# Point mutations in a minibinder against a DUF5655 domain-containing protein

The target was a DUF5655 domain-containing protein from unclassified Chloroflexota, or possibly one domain of it. Its binding site spanned strands, loops and parts of helices, and mixed aromatic side chains with charged and polar ones.

Target sequence: MSVGLFNDKTNPPSEAQVLEAVGPKVHLWKQLLQVLRSQYRVIEDFKYLYGKRYGWALRFRVKSQLLVSLFPTQGGFVAQVNLGPEDIEQALALNPSDNIQKAIERANPYPEGRWLFISIETEEDLRDVQRLVEMRARSKRLV

Starting binder, a helical design of 63 residues: SEELEELIDIHFVHKALSKVRDRIMRRVRERLKGNEELIRKIEKAVNPSVLDAVEEIMEALYQ

Computed backbone of the complex, before any changes:
């Protein structure tokens, strides 16, 4: 099973295929893109990331460093936000949605931090992910 | 490519670099025994660098 729907390196999806895959969550997808583009000096590209267990994603970088990646899925999308251990503690202390808490708990707990893969299902999830992205941006001095 | 994904994934790279990080921190703790504040400062500086390195390695493997 892969994080994203499109997991064949040789077969990138078109923009139309991405939006069709996101489907009923397209309003959350567009809202997140709007926030990222307005609040950060992002450079975007669509890349095959990390292999067939992950797939094609819309990647947002600031100062040549990864901020967040968005993997289209079947009927939604997953946001990848990597956080250090202090930011993980802060994220949990904010009492995020159950979905965000479960994503943190299932991530491998390396001493250096966690790679979070979060299926954004609700407006609350979207707002929590925006907060996580801001934590990463501040910790990496991208803002 | 598919065989690379089975041999070298995020967990493998993280685990490998975490071992190096642990060896560094063990030596730091031995050298600075009793100075818990400075040890903690060094650890906070090292952890983000290791995370960055994993991210960079993974991106380089799949360019």
């Amino acid at each position: 099973m892969s994080v994203g729907l499109f997991n064949d390196k040789t077969n990138p999806p078109s923009e139309a295929q991405v939006l069709e895959a996101v489907g009923p969550k397209v309003h959350l997808w567009k809202q997140l893109l709007q926030v990222l583009r307005s609040q950060y000096r992002v450079i975007e590209d669509f890349k095959y990331l990390y292999g067939k267990r992950y797939g094609w994603a819309l990647r947002f970088r600031v100062k040549s460093q990864l901020l967040v990646s968005l993997f289209p899925t079947q009927g939604g999308f997953v946001a990848q936000v990597n956080l250090g251990p202090e930011d993980i503690e802060q994220a949990l202390a904010l009492n995020p949605s159950d979905n965000i808490q479960k994503a943190i708990e299932r991530a491998n707990p390396y001493p250096e931090g966690r790679w979070l893969f979060i299926s954004i299902e609700t407006e609350e999830d979207l707002r929590d992910v925006q907060r996580l992205v801001e934590m990463r941006a501040r910790s990496k001095r991208l803002v | 490519s598919e065989e690379l994904e089975e041999l070298i994934d995020i967990h493998f790279v993280h685990k490998a670099l975490s071992k190096v990080r642990d060896r560094i921190m063990r030596r730091v703790r031995e050298r600075l025994k009793g100075n818990e504040e400075l040890i903690r400062k060094i650890e906070k500086a090292v952890n983000p660098s290791v995370l960055d390195a994993v991210e960079e390695i993974m991106e380089a493997l799949y360019q």

The binder met the site mainly through helices 2 and 3. Each candidate added one binder mutation to the best design so far and was compared with that design. All structures and outcomes were predicted by a model, and none was checked by experiment.

## p.Asn47Gln

This mutation lengthened binder Asn47, a helix 3 residue lying against target Glu112. The prediction placed the candidate below the starting design, which was retained.

Gln47 rested on target Pro85 instead, and binder His14 lost its hydrogen bond to target Trp115. New contacts from binder Glu59 and Gln63 to target Tyr50 and Lys9, respectively, apparently did not compensate.

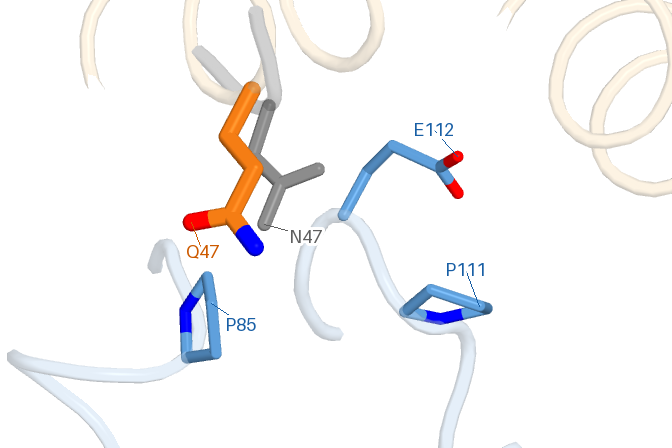
Close-up of p.Asn47Gln, with the old side chain in gray, the new one in orange, and target Pro85, Pro111 and Glu112 in blue. Only one of the repeated predictions is pictured each time, with dashes for its possible hydrogen bonds; the text counts only contacts that most of the models share.

## p.His14Gln

Binder His14, in helix 2, touched target Tyr110 and hydrogen-bonded to target Trp115. With glutamine there, the binder was predicted to bind more avidly, and p.His14Gln was carried forward.

Gln14 kept only the Tyr110 contact, but its neighbours adjusted. Binder His11 gained a hydrogen bond to target Asn108 while losing its packing against Tyr110, binder Ser18 reached Tyr110, and binder Arg21 exchanged a salt bridge with target Glu112 for contact with target Pro111. A flexible, polar side chain may have let helix 2 settle better along this loop.

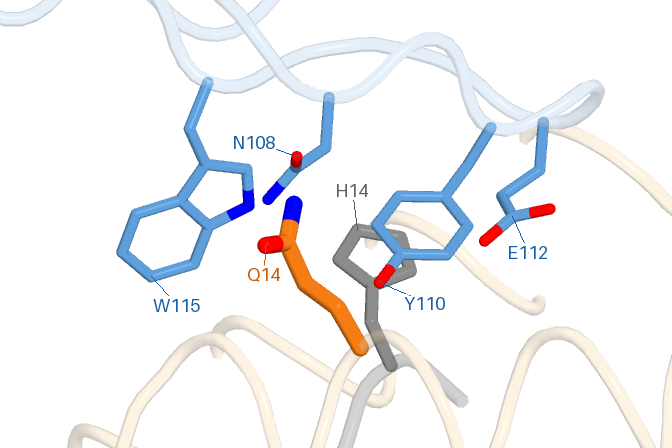
The p.His14Gln mutation with target Asn108, Tyr110, Glu112 and Trp115.

## p.Met58Phe

Phenylalanine replaced binder Met58, which sat in helix 3 against target Tyr50 and Trp115. The resulting binder was computed to be about as tight as the best design so far and was not adopted.

Phe58 touched the same rings, suggesting that either hydrophobic side chain suited them. Elsewhere, binder Tyr62 reached target Tyr48 and Leu49, while binder Glu5 traded a hydrogen bond to the backbone of target Lys52 for a salt bridge with target Lys9.

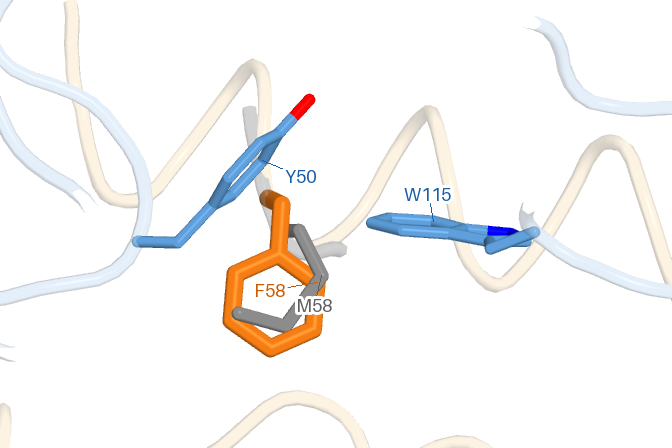
The p.Met58Phe mutation with target Tyr50 and Trp115.

## p.Pro48Ala

Binder Pro48 lay within helix 3 and had no stable contact with the target. The alanine variant's predicted engagement intensified, and p.Pro48Ala joined p.His14Gln in the best design so far.

Ala48 made no stable contact either, although binder Lys15 now lay against target Tyr110. Proline lacks the backbone amide hydrogen used in helical hydrogen bonding, whereas alanine favors helices, so the benefit plausibly came from a more regular helix 3.

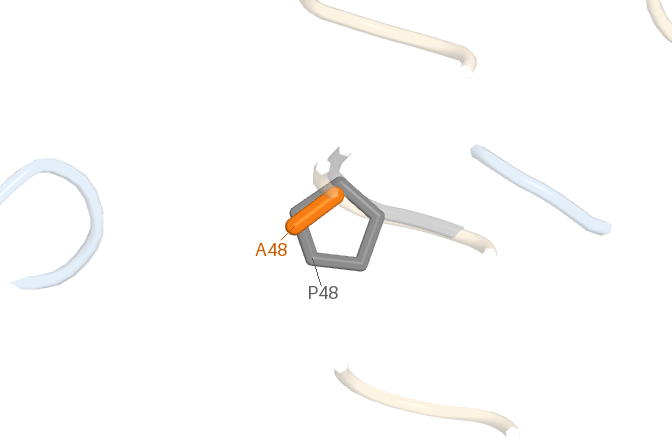
The p.Pro48Ala mutation, with no target residue near enough to draw.

## p.Glu59Asp

This mutation shortened binder Glu59, the helix 3 residue that formed a salt bridge with target Arg59. In the model, the binder bearing it performed like the best design so far, so glutamate stayed.

Asp59 preserved the salt bridge, which appeared to tolerate either length of acidic side chain.

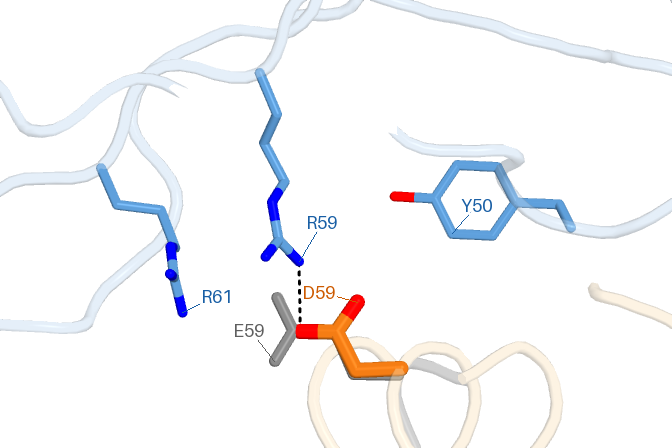
The p.Glu59Asp mutation with target Tyr50, Arg59 and Arg61.

## p.Glu56Arg

Arginine reversed the charge of binder Glu56, a helix 3 residue without a regular partner on the target. The modelled variant looked like neither a better nor a worse binder and was set aside.

Arg56 found no partner either, which probably explained why its charge mattered little.

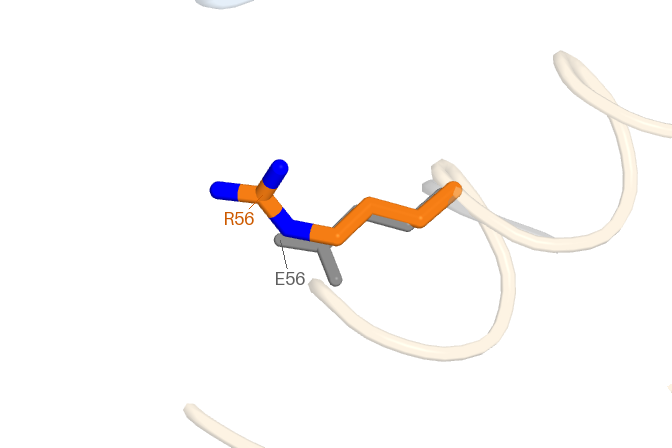
The p.Glu56Arg mutation, with no target residue in drawing range.

## p.Gln14Val

Binder Gln14, lying against target Tyr110 from helix 2, was changed to valine. The calculation placed this candidate below the best design so far, and glutamine was kept.

Val14 still touched Tyr110, but binder Lys15 lost contact with that ring, as did binder Leu51 with target Gly113. Valine is short, β-branched and less suited to helices, and may have altered how the binder sat against the loop.

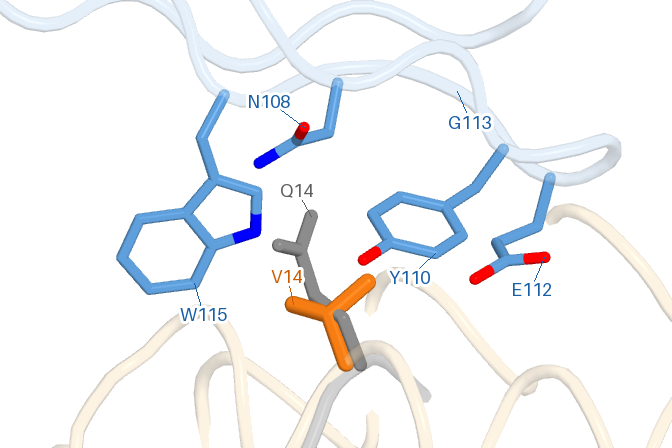
The p.Gln14Val mutation with target Asn108, Tyr110, Glu112, Gly113 and Trp115.

## p.Ile10Ser

Binder Ile10, in helix 2, nestled among target Tyr50, Tyr54 and Trp115. With serine in its place, the binder was expected to bind less avidly, and the mutation was dropped.

Ser10 hydrogen-bonded to Tyr54 and touched Trp115 but no longer reached Tyr50. Among other shifts, binder Glu55 left Trp115 and binder Lys15 left target Tyr110. The hydrogen bond probably could not repay the loss of nonpolar bulk in this aromatic cluster.

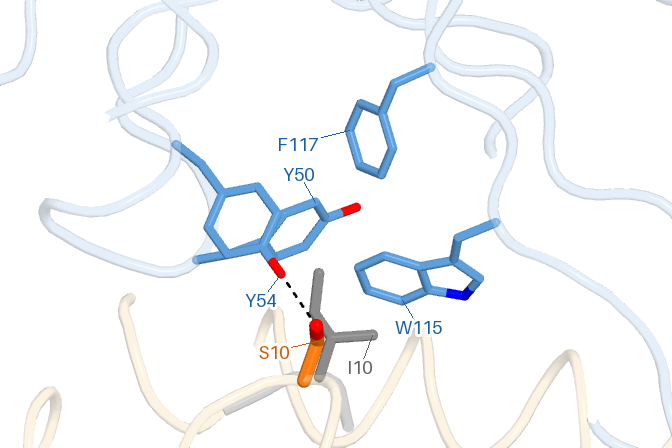
The p.Ile10Ser mutation with target Tyr50, Tyr54, Trp115 and Phe117.

## p.Val50Tyr

This candidate put tyrosine at binder Val50, a helix 3 residue in contact with target Glu112. It was predicted to be a looser binder than the best design so far, so valine remained.

The new ring still met Glu112, and binder Asn47 and Leu51 reached target Pro85 and Leu83, respectively. However, binder Lys15 and Ser18 both lost target Tyr110, suggesting that the extra bulk eased helix 2 away from the loop.

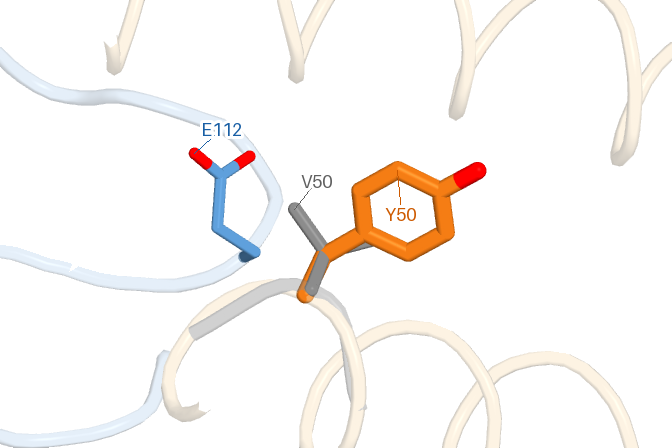
The p.Val50Tyr mutation with target Glu112.

## p.Met58His

Histidine replaced binder Met58 where helix 3 met target Tyr50 and Trp115. The variant's computed engagement with the target faded, and it was not kept.

His58 touched both rings, but binder Asp9 lost its salt bridge with target Arg53, and binder Ile10 and Lys15 separated from target Tyr50 and Tyr110, respectively. Because phenylalanine had been tolerated, histidine's polarity was a likelier cause than its ring shape.

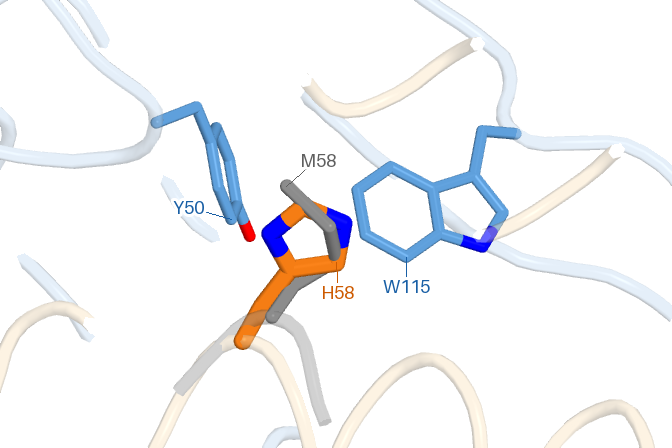
The p.Met58His mutation with target Tyr50 and Trp115.

## p.Leu17Met

Binder Leu17, in helix 2, made no lasting contact with the target. The binder bearing methionine there was predicted to perform like the best design so far, which stayed unchanged.

Met17 also remained off the interface, consistent with a harmless exchange of similar hydrophobic residues.

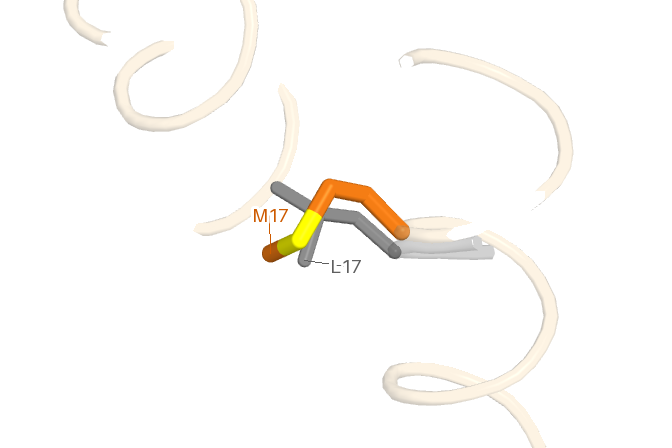
The p.Leu17Met mutation, with no target residue close enough to show.

## p.Lys41Arg

Arginine replaced binder Lys41, a helix 3 residue with no consistent target contact. In the prediction, the variant looked neither stronger nor weaker as a binder, and lysine was retained.

Arg41 kept the positive charge and gained no contact, so the target presumably faced much the same surface.

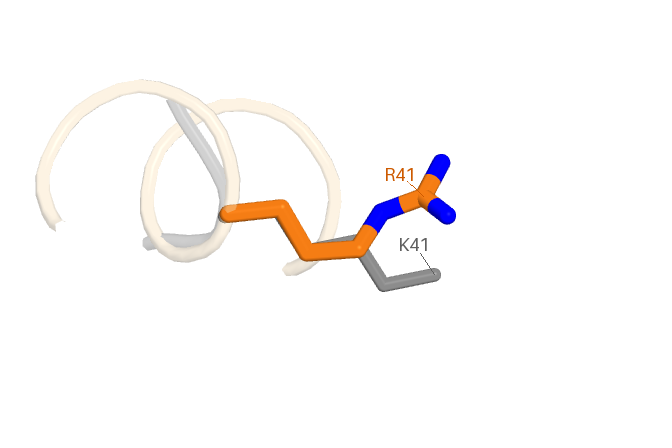
The p.Lys41Arg mutation, with no target residue near enough to appear.

## p.Glu55Phe

Binder Glu55, in helix 3, formed a salt bridge with target Arg136, hydrogen-bonded to target Asn82, and lay against Asn82 and target Trp115. Modelling placed the phenylalanine candidate far below the best design so far, and it was discarded.

Phe55 contacted target Tyr50, Leu66 and Trp115 but could form neither polar interaction. Although binder Leu51 gained contacts, binder Met58 lost Trp115 and binder His11 lost its hydrogen bond to target Tyr110. Added hydrophobic contact seemed a poor substitute for a carboxylate matched to Arg136 and Asn82.

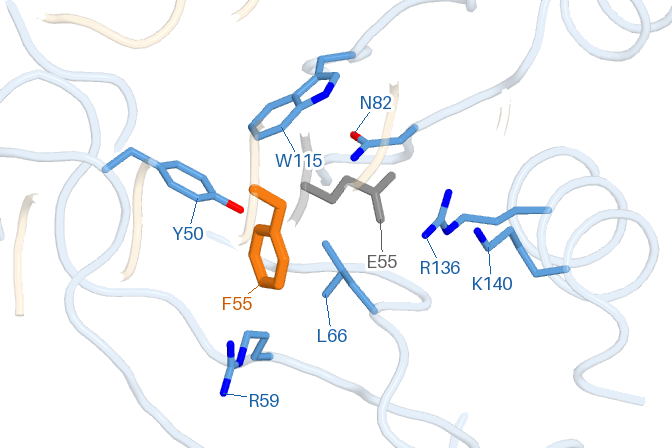
The p.Glu55Phe mutation with target residues including Tyr50, Leu66, Asn82, Trp115 and Arg136.

## p.Glu36Asp

Binder Glu36, in helix 3, had no persistent contact with the target. With aspartate there, the binder was expected to bind much as before, and the mutation was not taken up.

Asp36 likewise had no target partner, and the charge was conserved, probably leaving little to affect the interface.

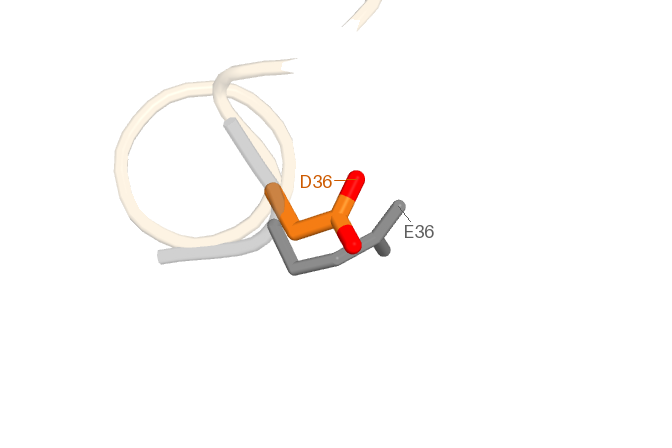
The p.Glu36Asp mutation, with no target residue within drawing distance.

## p.Asp52Tyr

Tyrosine replaced binder Asp52, which formed a salt bridge from helix 3 to target Lys140. The result was modelled as about as tight a binder as the best design so far, and aspartate stayed.

Tyr52 gave up the salt bridge and leaned on target Gln65. Either the new contact offset the loss or the bridge had contributed little.

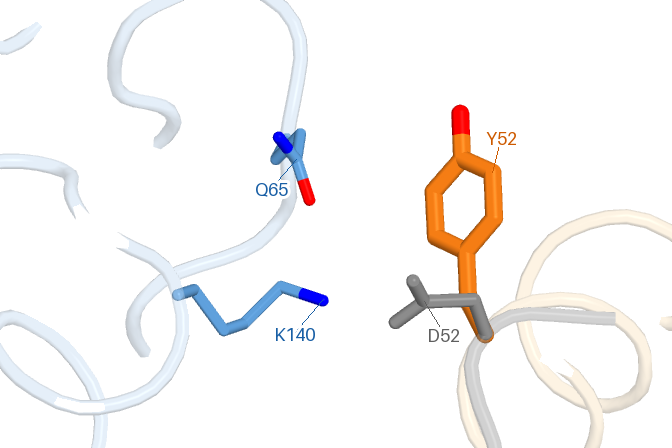
The p.Asp52Tyr mutation with target Gln65 and Lys140.

## p.His11Pro

In the best design so far, binder His11 of helix 2 lay against target Asn108 and Tyr110 and hydrogen-bonded to both. The proline variant's predicted engagement remained steady, and histidine was kept.

Pro11 only grazed those residues, and binder Lys15 lost Tyr110. The contacts did not explain why these losses were tolerated.

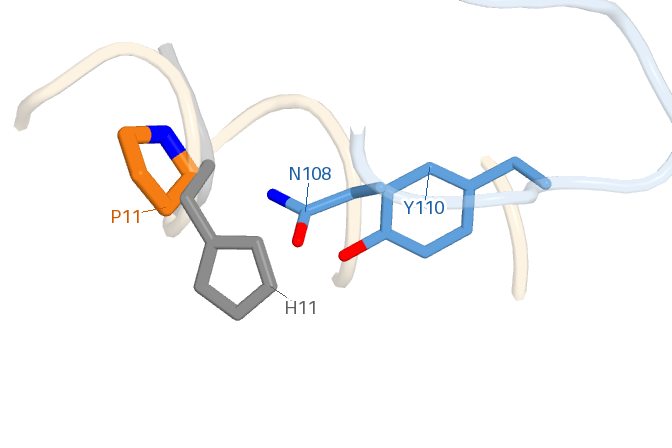
The p.His11Pro mutation with target Asn108 and Tyr110.

## p.Ile10Asp

This mutation introduced a charge at binder Ile10, the helix 2 residue touching target Tyr50, Tyr54 and Trp115. The binder bearing it underperformed the best design so far in the prediction, and isoleucine remained.

Asp10 hydrogen-bonded to Tyr54 and touched Tyr54 and Trp115, but lost Tyr50. Binder Ser18 and Glu55 also lost their packing against target Tyr110 and Trp115, respectively. As with serine, a polar group appeared to suit this cluster less well than a hydrophobic one.

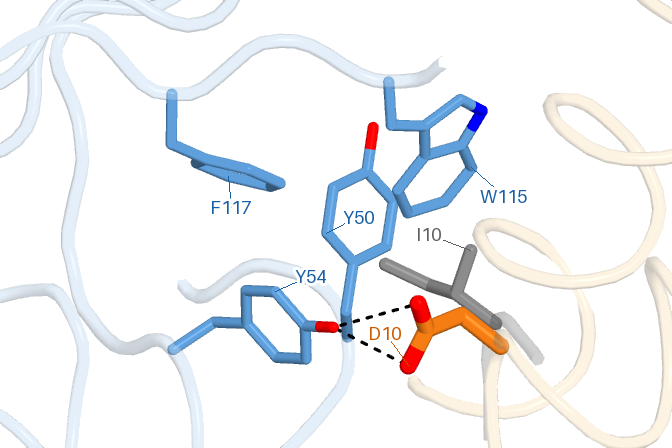
The p.Ile10Asp mutation with target Tyr50, Tyr54, Trp115 and Phe117.

## The design carrying p.His14Gln and p.Pro48Ala

The best design overall combined p.His14Gln and p.Pro48Ala. It was predicted to be a far better binder than the starting design, and its interface was modelled with confidence.

Final sequence: SEELEELIDIHFVQKALSKVRDRIMRRVRERLKGNEELIRKIEKAVNASVLDAVEEIMEALYQ

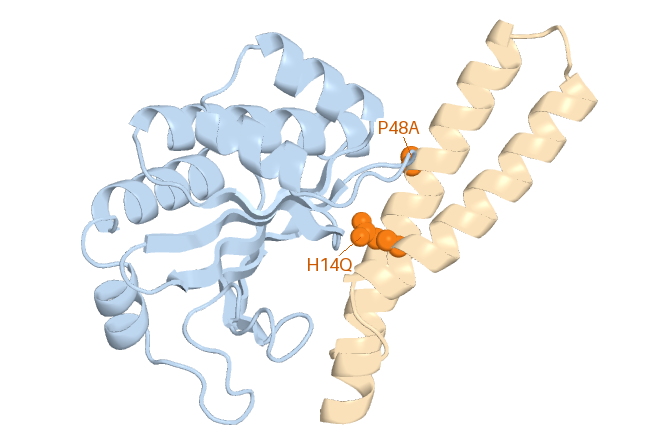
The whole final complex, with the target in pale blue, the binder in pale orange, and the side chains from p.His14Gln and p.Pro48Ala as orange spheres.

## What the predictions favored

The predictions favored hydrophobic side chains against target Tyr50 and Trp115: isoleucine at binder position 10, and methionine or phenylalanine at 58. Beside these, they favored glutamate at 55, paired with target Arg136 and Asn82. Along the target loop from Asn108 to Gly113, the preferred binder residues were glutamine at 14 and the compact Asn47 and Val50, while alanine was preferred to proline at 48 within helix 3. Either acid served at binder position 59, and positions 11 and 52 tolerated the one substitution tried at each.

The changes to avoid, on these predictions, were polar residues at binder positions 10 and 58, valine at 14, added bulk at 47 or 50, and above all an aromatic ring in place of the carboxylate at 55.